The target was the START domain of the Arabidopsis transcription factor ATHB-14, also called PHABULOSA (UniProt O04291). The site considered here comprised a stretch of β-sheet, a proline-rich loop, the amino terminus and a small part of a helix.

Target sequence: DANNPAGLLSIAEEALAEFLSKATGTAVDWVQMIGMKPGPDSIGIVAISRNCSGIAARACGLVSLEPMKVAEILKDRPSWLRDCRSVDTLSVIPAGNGGTIELIYTQMYAPTTLAAARDFWTLRYSTCLEDGSYVVCERSLTSATGGPTGPPSSNFVRAEMKPSGFLIRPCDGGGSILHIVDHVDLDAWSVPEVMRPLYESSKILAQKMTVAALRHVRQIAQETSGEVQ

The binder was an antibody Fv, numbered here sequentially along each of its heavy and light chains.

Starting sequences: VH: QVQLVQSGAEVKKPGASVKVSCKGSGYTFTSYYMYWVRQAPGQGLEWIGYINPNSGGTTYNQKFKDRATMTVDKSISTAYMELSRLRSDDTAVYYCTRVGSESPHYMDVWGQGTLVTVSS VL: DIVMTQSPDSLAVSLGERATINCKSSQSVLYSSNNKNYLTWYQQKPGQPPKLLIYWASTRESGVPDRFSGSGSGTDFTLTISSLQAEDVAVYHCQQYYSLPLTFGQGTKLEIK

Here is the predicted structure of the unmutated complex.
């Protein structure tokens, strides 16, 4: 059952539903920036982990690339996430309708000399929605979710990614609206006590990670189109 | 069919409090933000605030922050708005309304309204 | 706060004729990230709650007749009823949802001449 394609698709579809609820709904209690005008790269809401474990952040921005191209770029996590040491795709499973399930092992650099580096064992689900949107969502595989056991975590602390990813909506007139949700549990108890408030309430952390993705896609869009910005 | 059904009209004296209820049906109650808006007689509409019915998290218009309290009971798909220290200029029809699925803060479904009259 | 100003305050139009209602915001409600105008029009018939007509300045809500249209961008917006019908007697409100606090125009009362 752990390696059964139907079981993996069930995990993928549940992750997709939860991700969409975060990206466009109320699954996370987002802290709204009241009275602020949105900027081109602004993060509209930063969620604090009061009703869920971990830290969640959300960002939204316009990019001048078609949805499928944006999805392709963002799947290459080391190209835009500085703290990402490695990404190994261990399995690729067709999900039908052009969708794809990937089993991924990711290693991150240590956040400080006082904390162990984290790794992640995840399922990533890529698909196209009925409205022409592309979705790339990802979540950790754990004993609670089911699915195959990942590589051993020899010199890493296994962290948990809650359903996270990218919703990439086509725009009238071309380009895309990119919605980013990053929701991870870094195991706060293994973080030095002085650093815990930063991890639990960090607007700066949320902006850093989600802005990096958005900035990277916009940079590639400018290079592809020859636009000067 | 998506519906928001509110509690009935209330008559209150200055200094009292009023609590208006709003029951949602025909949709997943906890998946949409709930907004409260009022309309004084012969006047325009005024936004009071909104609540995330999944978490209970609230955001208030500063004008009402000290007097309004929004809550939910998600087990019965019902939102509440309580306004304290009532004044005669709080006489209005109070509406609950749901935010549309397109993620912006526009209001696609409205309750029928609850008239609150404040008079001595 | 973004101030929404409607004109006229009231309007009388003959059946079958065009009605035009204007709405002006004190600040732009165009969001550059998605190139959308955060402006909504509501219809409020006597004794009823407001009903959503148009969002994104020009997108008709499901079930709204084709005779209703919205136009404009930035700070200047227009609601047009191309051929007025008896059931269109109402107060019409514009509303910005660009920034908090959410604010509404004062309303425009539409009557049959």
């Amino acid at each position: 059952d752990a390696n059964n394609p139907a079981g993996l698709l069930s995990i993928a579809e549940e992750a997709l539903a939860e991700f969409l609820s975060k990206a466009t709904g109320t699954a996370v209690d987002w802290v709204q920036m009241i009275g602020m005008k949105p900027g081109p790269d602004s993060i509209g809401i930063v969620a604090i982990s009061r009703n869920c474990s971990g830290i969640a952040a959300r960002a939204c921005g316009l990019v001048s690339l078609e949805p499928m191209k944006v999805a392709e770029i963002l799947k290459d996590r080391p190209s835009w996430l500085r703290d990402c040491r490695s990404v190994d795709t261990l399995s690729v499973i067709p999900a039908g309708n052009g969708g794809t399930i990937e089993l991924i092992y990711t290693q991150m650099y240590a956040p400080t000399t006082l904390a162990a580096a984290r790794d992640f064992w995840t399922l990533r689900y890529s698909t196209c929605l009925e409205d022409g949107s592309y979705v790339v969502c990802e979540r950790s595989l754990t004993s609670a979710t089911g699915g195959p056991t990942g590589p051993p975590s020899s010199n890493f602390v296994r962290a948990e990614m809650k359903p996270s990813g990218f919703l990439i909506r086509p725009c009238d007139g071309g380009g895309s609206i990119l919605h980013i949700v990053d929701h991870v549990d870094l195991d706060a108890w293994s973080v030095p006590e002085v650093m815990r408030p930063l991890y639990e309430s960090s607007k700066i952390l949320a902006q850093k990670m989600t802005v990096a993705a958005l900035r990277h896609v916009r940079q590639i869009a400018q290079e592809t189109s020859g636009e000067v910005q | 069919q998506v519906q928001l059904v509110q509690s009935g009209a209330e008559v209150k004296k200055p200094g009292a409090s009023v609590k208006v209820s709003c029951k949602g049906s025909g949709y997943t109650f906890t998946s949409y933000y709930m907004y409260w808006v009022r309309q004084a007689p012969g006047q325009g509409l005024e936004w009071i605030g909104y609540i995330n019915p999944n978490s209970g998290g609230t955001t208030y218009n500063q004008k009402f922050k000290d007097r309004a309290t929004m809550t939910v009971d998600k087990s019965i798909s019902t939102a509440y708005m309580e306004l304290s220290r009532l004044r005669s200029d709080d006489t209005a029809v109070y509406y609950c309304t749901r935010v549309g699925s397109e993620s912006p803060h526009y209001m696609d479904v409205w309750g029928q309204g609850t008239l609150v009259t404040v008079s001595s | 706060d973004i101030v929404m100003t409607q004109s006229p305050d009231s309007l009388a139009v003959s059946l079958g004729e065009r009605a035009t209602i204007n709405c002006k915001s004190s600040q732009s409600v165009l969001y550059s990230s998605n190139n959308k105008n955060y402006l909504t029009w509501y219809q409020q018939k006597p004794g009823q709650p407001p009903k959503l007509l148009i969002y994104w300045a020009s997108t008709r809500e499901s079930g709204v007749p084709d005779r209703f249209s919205g136009s404009g961008s930035g700070t200047d917006f227009t609601l047009t009823i191309s051929s007025l019908q008896a059931e269109d007697v109402a107060v019409y409100h514009c509303q910005q949802y660009y920034s908090l606090p959410l604010t509404f125009g004062q309303g425009t009362k539409l009557e049959i001449k």

Every structure and binding outcome below came from computational prediction, and none was measured. Each design was built from and compared with the parent sequence, meaning the best one so far. The first parent could not be placed on the target with confidence.

## Design 1

The predicted effect of heavy Ser31 to Asp with light Ser99 to Asn was neutral. These polar substitutions, in CDR-H1 and CDR-L3, left the antibody without a reliable pose, and the parent was kept.

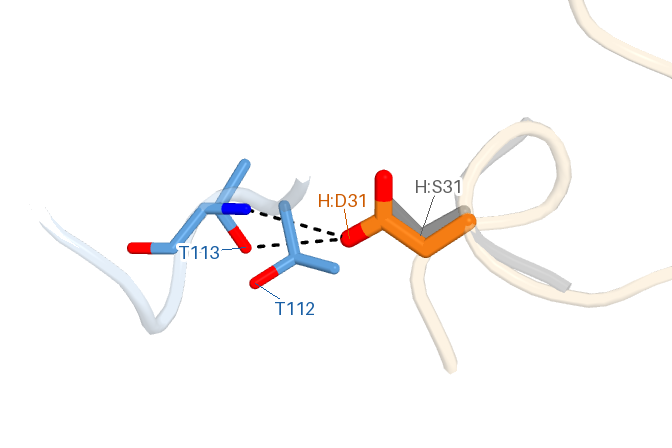
Heavy Ser31 to Asp is shown near target Thr112 and Thr113, with the parent overlaid on the new pose, the old side chain gray, the new one orange and target residues blue. These views use one predicted model apiece and draw its polar contacts as dashes; the text counts only contacts that most of the models share.

## Design 2

Light Ser99 to Asn alone left predicted binding just as poor. Again there was no trustworthy interface to interpret, and the parent stood.

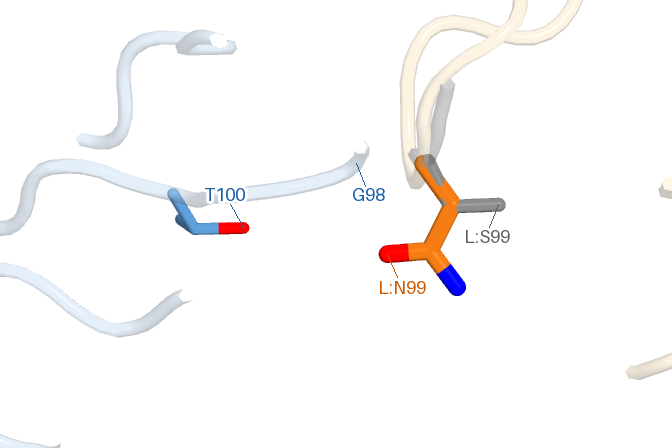
Light Ser99 to Asn is shown near target Gly98 and Thr100, with the parent overlaid on the new pose.

## Design 3

Introducing light Ser32 to Tyr gave no shift in modelled binding. An aromatic ring offered CDR-L1 more surface to bury, but the pose stayed uncertain and the substitution was dropped.

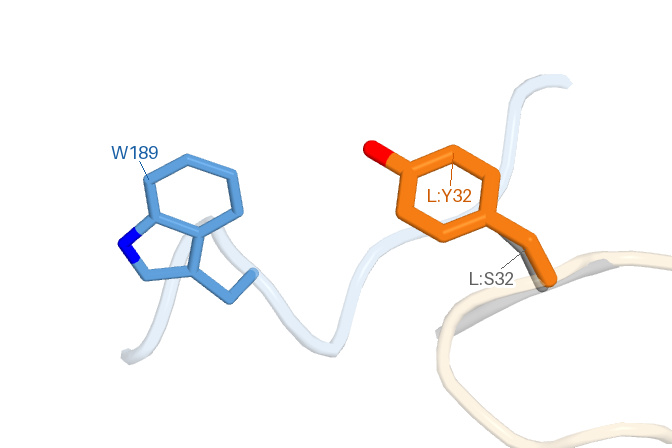
Light Ser32 to Tyr is shown near target Trp189, with the parent overlaid on the new pose.

## Design 4

Swapped into the parent sequence, heavy Ser31 to Asp and heavy Ser103 to Lys greatly boosted predicted binding. A credible pose emerged, although Asp31 only grazed target Pro152 and Ser154, and Lys103, in CDR-H3, had no consistent partner.

Such sparse contacts did not explain the gain. Asp31 had not rescued Design 1, which suggested a role for the lysine or the pairing, but Lys103 was never tested alone. Both were carried forward.

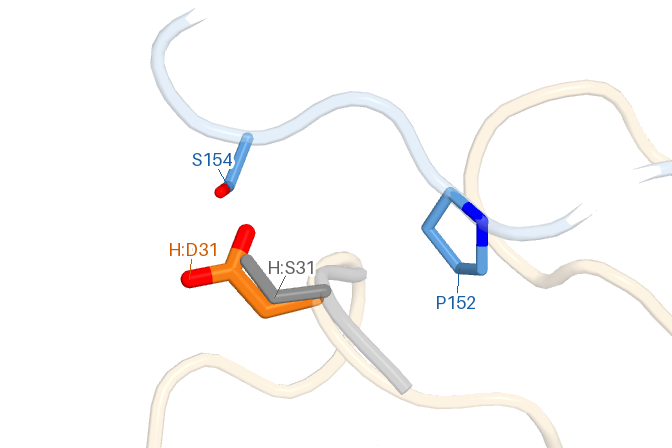
Heavy Ser31 to Asp is shown near target Pro152 and Ser154, with the parent overlaid on the new pose.

## Design 5

When heavy Gly57 to Leu, light Ser33 to Glu and light Tyr98 to Phe were made, computed affinity dropped sharply. In the parent, Gly57 in CDR-H2 had brushed target Thr149, and Ser33 in CDR-L1 had hydrogen-bonded to target Lys75. Tyr98 in CDR-L3 had bonded through its backbone to target Ser91 and Val92.

No dependable pose remained, and the set was discarded. Phenylalanine could in principle keep those backbone bonds, and glutamate could pair with lysine, so crowding by leucine was one possible cause, though none was isolated.

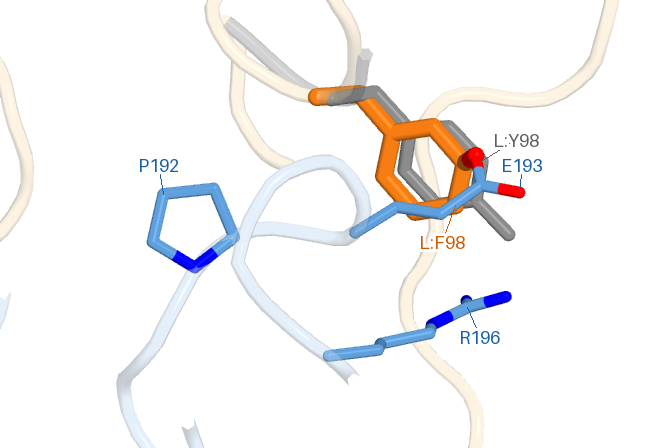
Light Tyr98 to Phe is shown near target Pro192, Glu193 and Arg196, with the parent overlaid on the new pose.

## Design 6

With heavy Asn52 to Val and heavy Thr58 to Gln in CDR-H2, predicted binding fell steeply. Valine rested against target Thr149 and Pro152 but could not replace asparagine's hydrogen bond to the target Gly150 backbone. Gln58 made a backbone bond to target Thr149, which threonine had only skimmed.

New contacts appeared elsewhere, but heavy Tyr33 lost its bond to target Thr149, and CDR-L1 lost contacts with target Thr100 and Lys75. The losses apparently outweighed the gains, and the parent stayed.

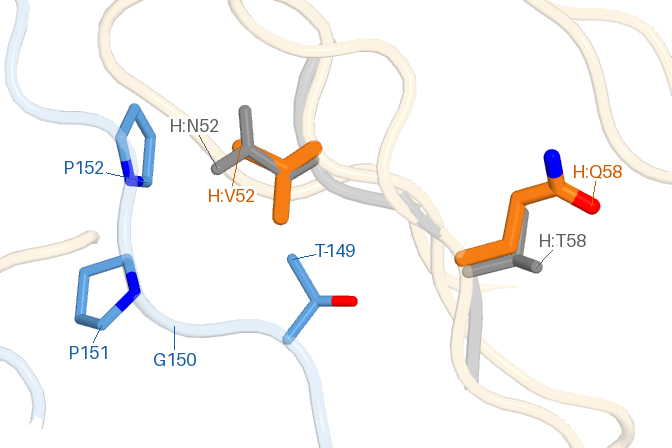
Heavy Asn52 to Val and Thr58 to Gln are shown beside target Thr149 through Pro152.

## Design 7

The predicted effect of heavy Thr97 to Ala, heavy Val99 to Ser, light Tyr98 to Trp and light Ser99 to Asn was slightly positive. Neither heavy position, at the base of CDR-H3, held the target before or after. Light Trp98 kept tyrosine's packing and backbone pairing with target Val92, trading a bond to target Ser91 for another to Val92. Light Asn99 bonded to the Val92 backbone as serine had.

Contacts with target Leu90, Thr100 and Lys75 were lost elsewhere, so the small gain had no clear explanation. All four substitutions entered the parent sequence.

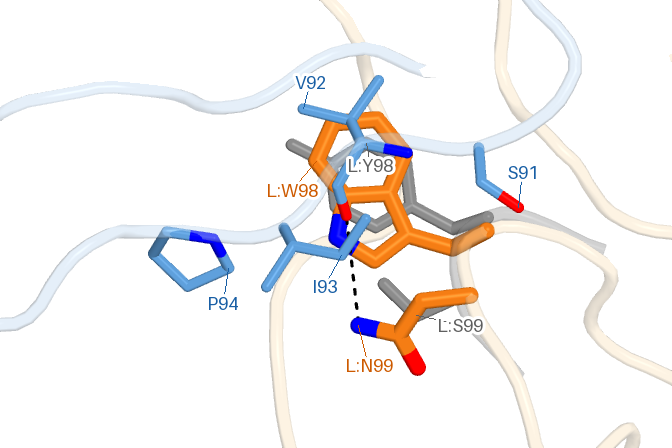
Light Tyr98 to Trp and Ser99 to Asn are shown beside target Ser91 through Pro94.

## Design 8

Heavy Asn52 to Tyr meant much poorer predicted binding. Asparagine had nestled against target Thr149 and Pro152 while bonding to the backbone of Gly150 and Pro151. With tyrosine the pose became unreliable, and the parent was retained. Together with Design 6, this suggested that the target loop suited a compact polar partner here.

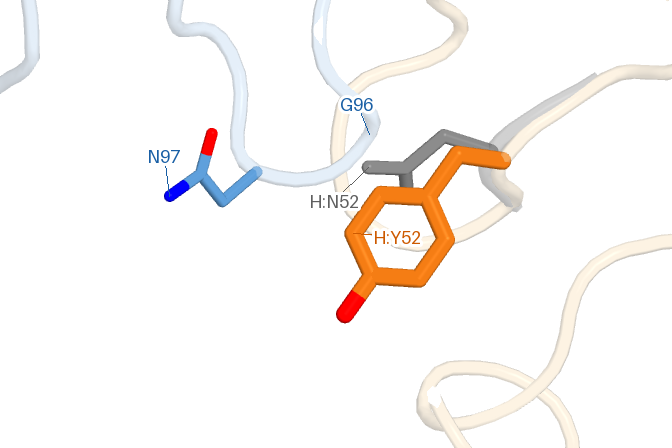
Heavy Asn52 to Tyr is shown near target Gly96 and Asn97, with the parent overlaid on the new pose.

## Design 9

Introducing heavy His105 to Ser gave a large decline in modelled binding. Histidine had made only glancing contact with target Leu90, yet without it the antibody had no convincing placement. That contact hardly explained the loss, so the ring may also have supported the shape of CDR-H3. Histidine was kept.

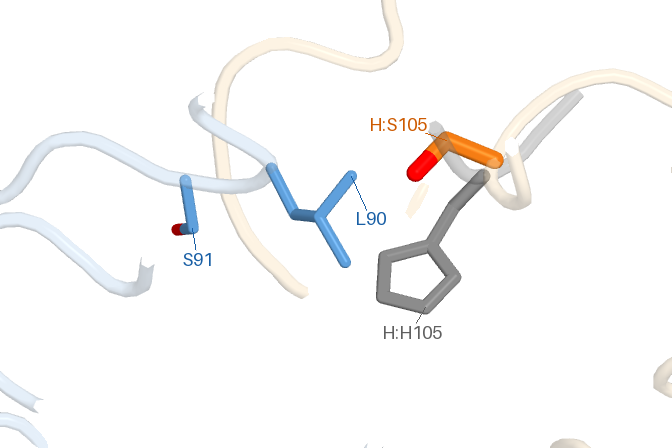
Heavy His105 to Ser is shown with target Leu90 and Ser91.

## Design 10

Swapped into the parent sequence, heavy Pro104 to Ser and light Trp98 back to Tyr improved predicted binding. Proline had lightly touched target Thr89 and Leu90, whereas serine brushed only Leu90. Tyr98 gave up tryptophan's extra bond but kept the packing and backbone pairing with target Val92.

Heavy Lys103 now lay against target Asp88, heavy His105 against target Leu90, and light Tyr31 against target Thr100. Removing the rigid proline may have let CDR-H3 settle, although the substitutions were not tested separately. Both were carried forward.

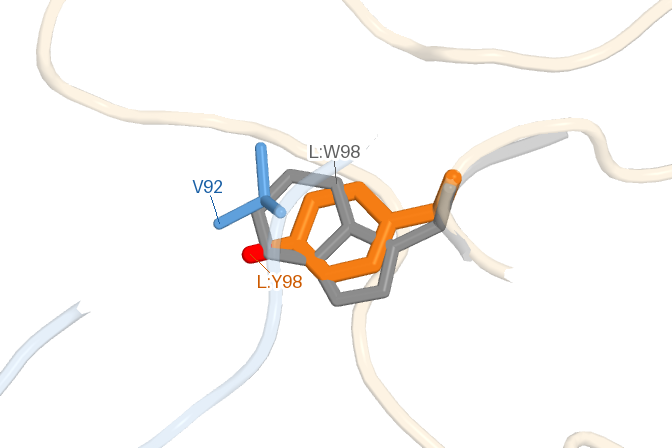
Light Trp98 to Tyr is shown with target Val92.

## Design 11

When heavy Asn54 to Tyr, Glu102 to Met and Ser104 to Ala were made, computed affinity was roughly preserved. Tyr54 in CDR-H2 covered target Pro152 through Ser154, a stretch asparagine had scarcely reached. Met102 skimmed target Leu90, Tyr105 and their neighbours, where glutamate had no stable contact. Alanine, like serine, grazed Leu90.

Heavy Lys103 gained a salt bridge to target Asp88, but heavy Lys65 lost one to target Asp1, and heavy Tyr33 lost loop contacts. These changes seemed to cancel, and the parent stayed.

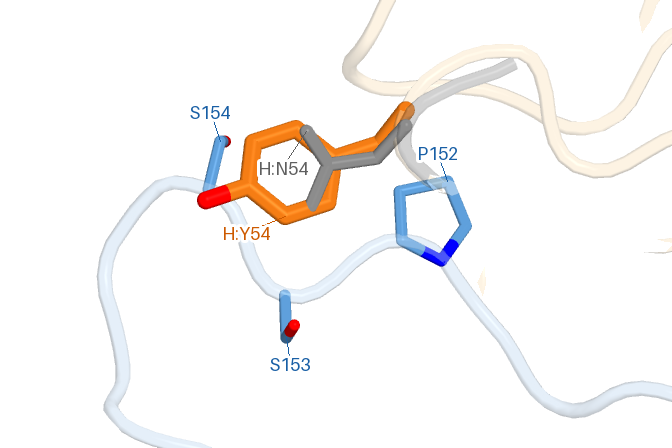
Heavy Asn54 to Tyr is shown with target Pro152, Ser153 and Ser154.

## Design 12

With heavy Asn54 to Tyr, Glu102 to Ser and Ser104 to Ala in place, predicted binding stayed about level. Tyr54 and Ala104 behaved as before, and the small Ser102 made only faint contacts. Heavy Lys103 bonded to target Ser86 and Asp88 but left Tyr105 and Pro151, while heavy Tyr33 again parted from target Pro152. This apparently even trade was not adopted.

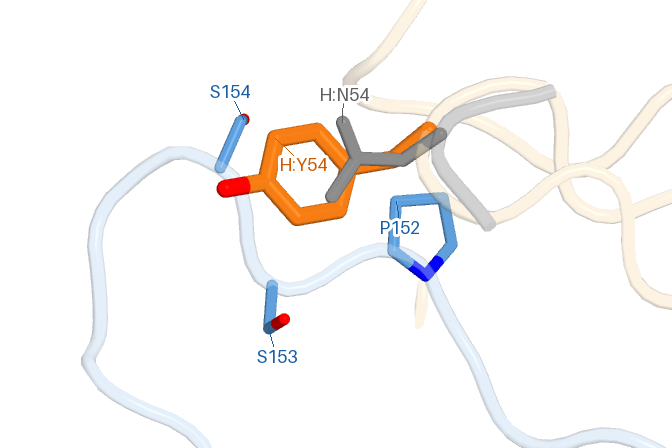
Heavy Asn54 to Tyr is shown beside target Pro152 through Ser154.

## Design 13

The predicted effect of heavy Tyr50 to His, Asn52 to Val and Lys103 to Trp was strongly negative. His50 in CDR-H2 lost tyrosine's packing and hydrogen bond at target Thr149, and Val52 again gave up the bond to target Gly150. Trp103 lay against target Leu90, Tyr105, Gln107 and Pro151 but lacked lysine's bond to the Pro152 backbone. Heavy Tyr33 also lost much of its hold on the loop.

Nonpolar contact seemed a poor substitute for bonds to the target backbone, though no single substitution could be blamed. The parent was kept.

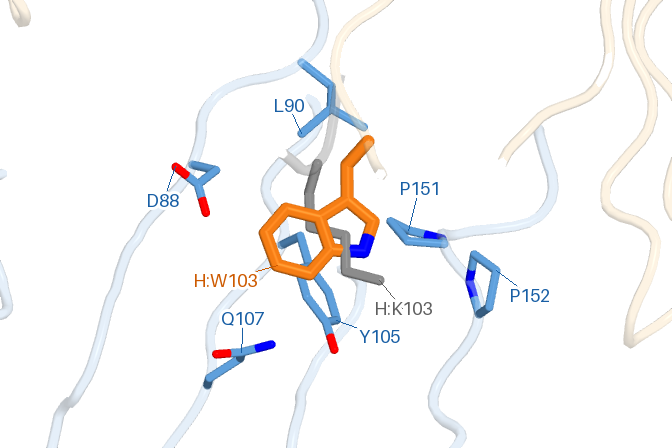
Heavy Lys103 to Trp is shown with target Asp88, Leu90, Tyr105, Gln107, Pro151 and Pro152.

## Design 14

Heavy Asn54 to Tyr, Glu102 to Tyr and Ser104 to Ala left expected binding essentially unaffected. Tyr54 and Ala104 repeated their earlier contacts, and Tyr102 met target Tyr105 as heavy Lys103 left it. The heavy chain gained contacts with target Asn3, but its Tyr33 lost target Pro152 and its Lys65 lost target Asp1. Contact again seemed merely redistributed, and the parent stood.

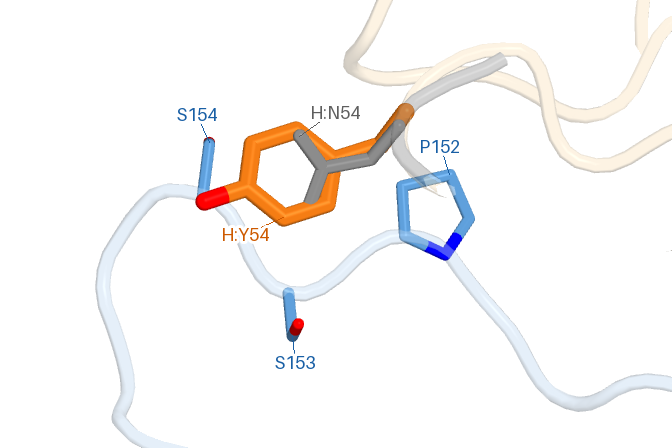
Heavy Asn54 to Tyr is shown near target Pro152, Ser153 and Ser154.

## What the predictions favored

Design 10 was the best overall, with a confidently modelled interface and far better predicted binding than the start. Its substituted residues were heavy Asp31, Ala97, Ser99, Lys103 and Ser104, and light Asn99.

Final sequences: VH: QVQLVQSGAEVKKPGASVKVSCKGSGYTFTDYYMYWVRQAPGQGLEWIGYINPNSGGTTYNQKFKDRATMTVDKSISTAYMELSRLRSDDTAVYYCARSGSEKSHYMDVWGQGTLVTVSS VL: DIVMTQSPDSLAVSLGERATINCKSSQSVLYSSNNKNYLTWYQQKPGQPPKLLIYWASTRESGVPDRFSGSGSGTDFTLTISSLQAEDVAVYHCQQYYNLPLTFGQGTKLEIK

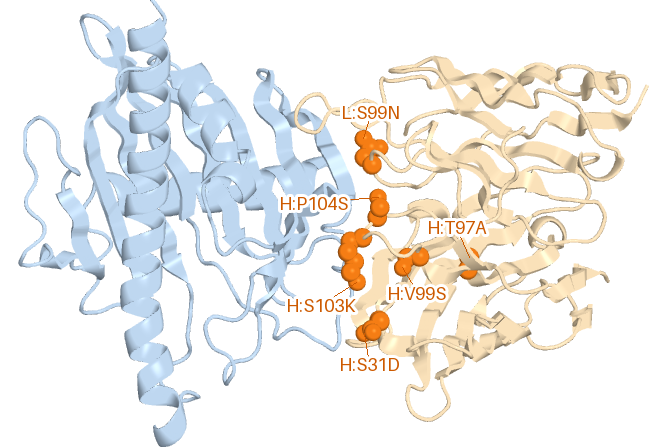
The final complex is shown with the target pale blue, the binder pale orange and side chains that differ from the start as orange spheres.

The predictions favored a binder that hydrogen-bonded to exposed target backbone. Along the target loop from Thr149 to Ser154, that meant tyrosines at heavy 33 and 50, a compact asparagine at heavy 52, aspartate at heavy 31 and a long, flexible lysine at heavy 103. Heavy Gln62 and Lys65 added polar contacts with target Asp1.

On the sheet, the favored design placed the ring of heavy His105 on target Leu90, light Tyr31 and Tyr38 around target Thr89, and light Tyr98 and Asn99 along the target Val92 backbone. Light Ser33 bonded to target Lys75.

Heavy 54, 102 and 104 tolerated joint changes, but added bulk brought no predicted gain. The predictions argued against a bulky or nonpolar residue at heavy 52, against shrinking heavy His105 to serine, and, more tentatively, against trading the loop's hydrogen bonds for hydrophobic contact.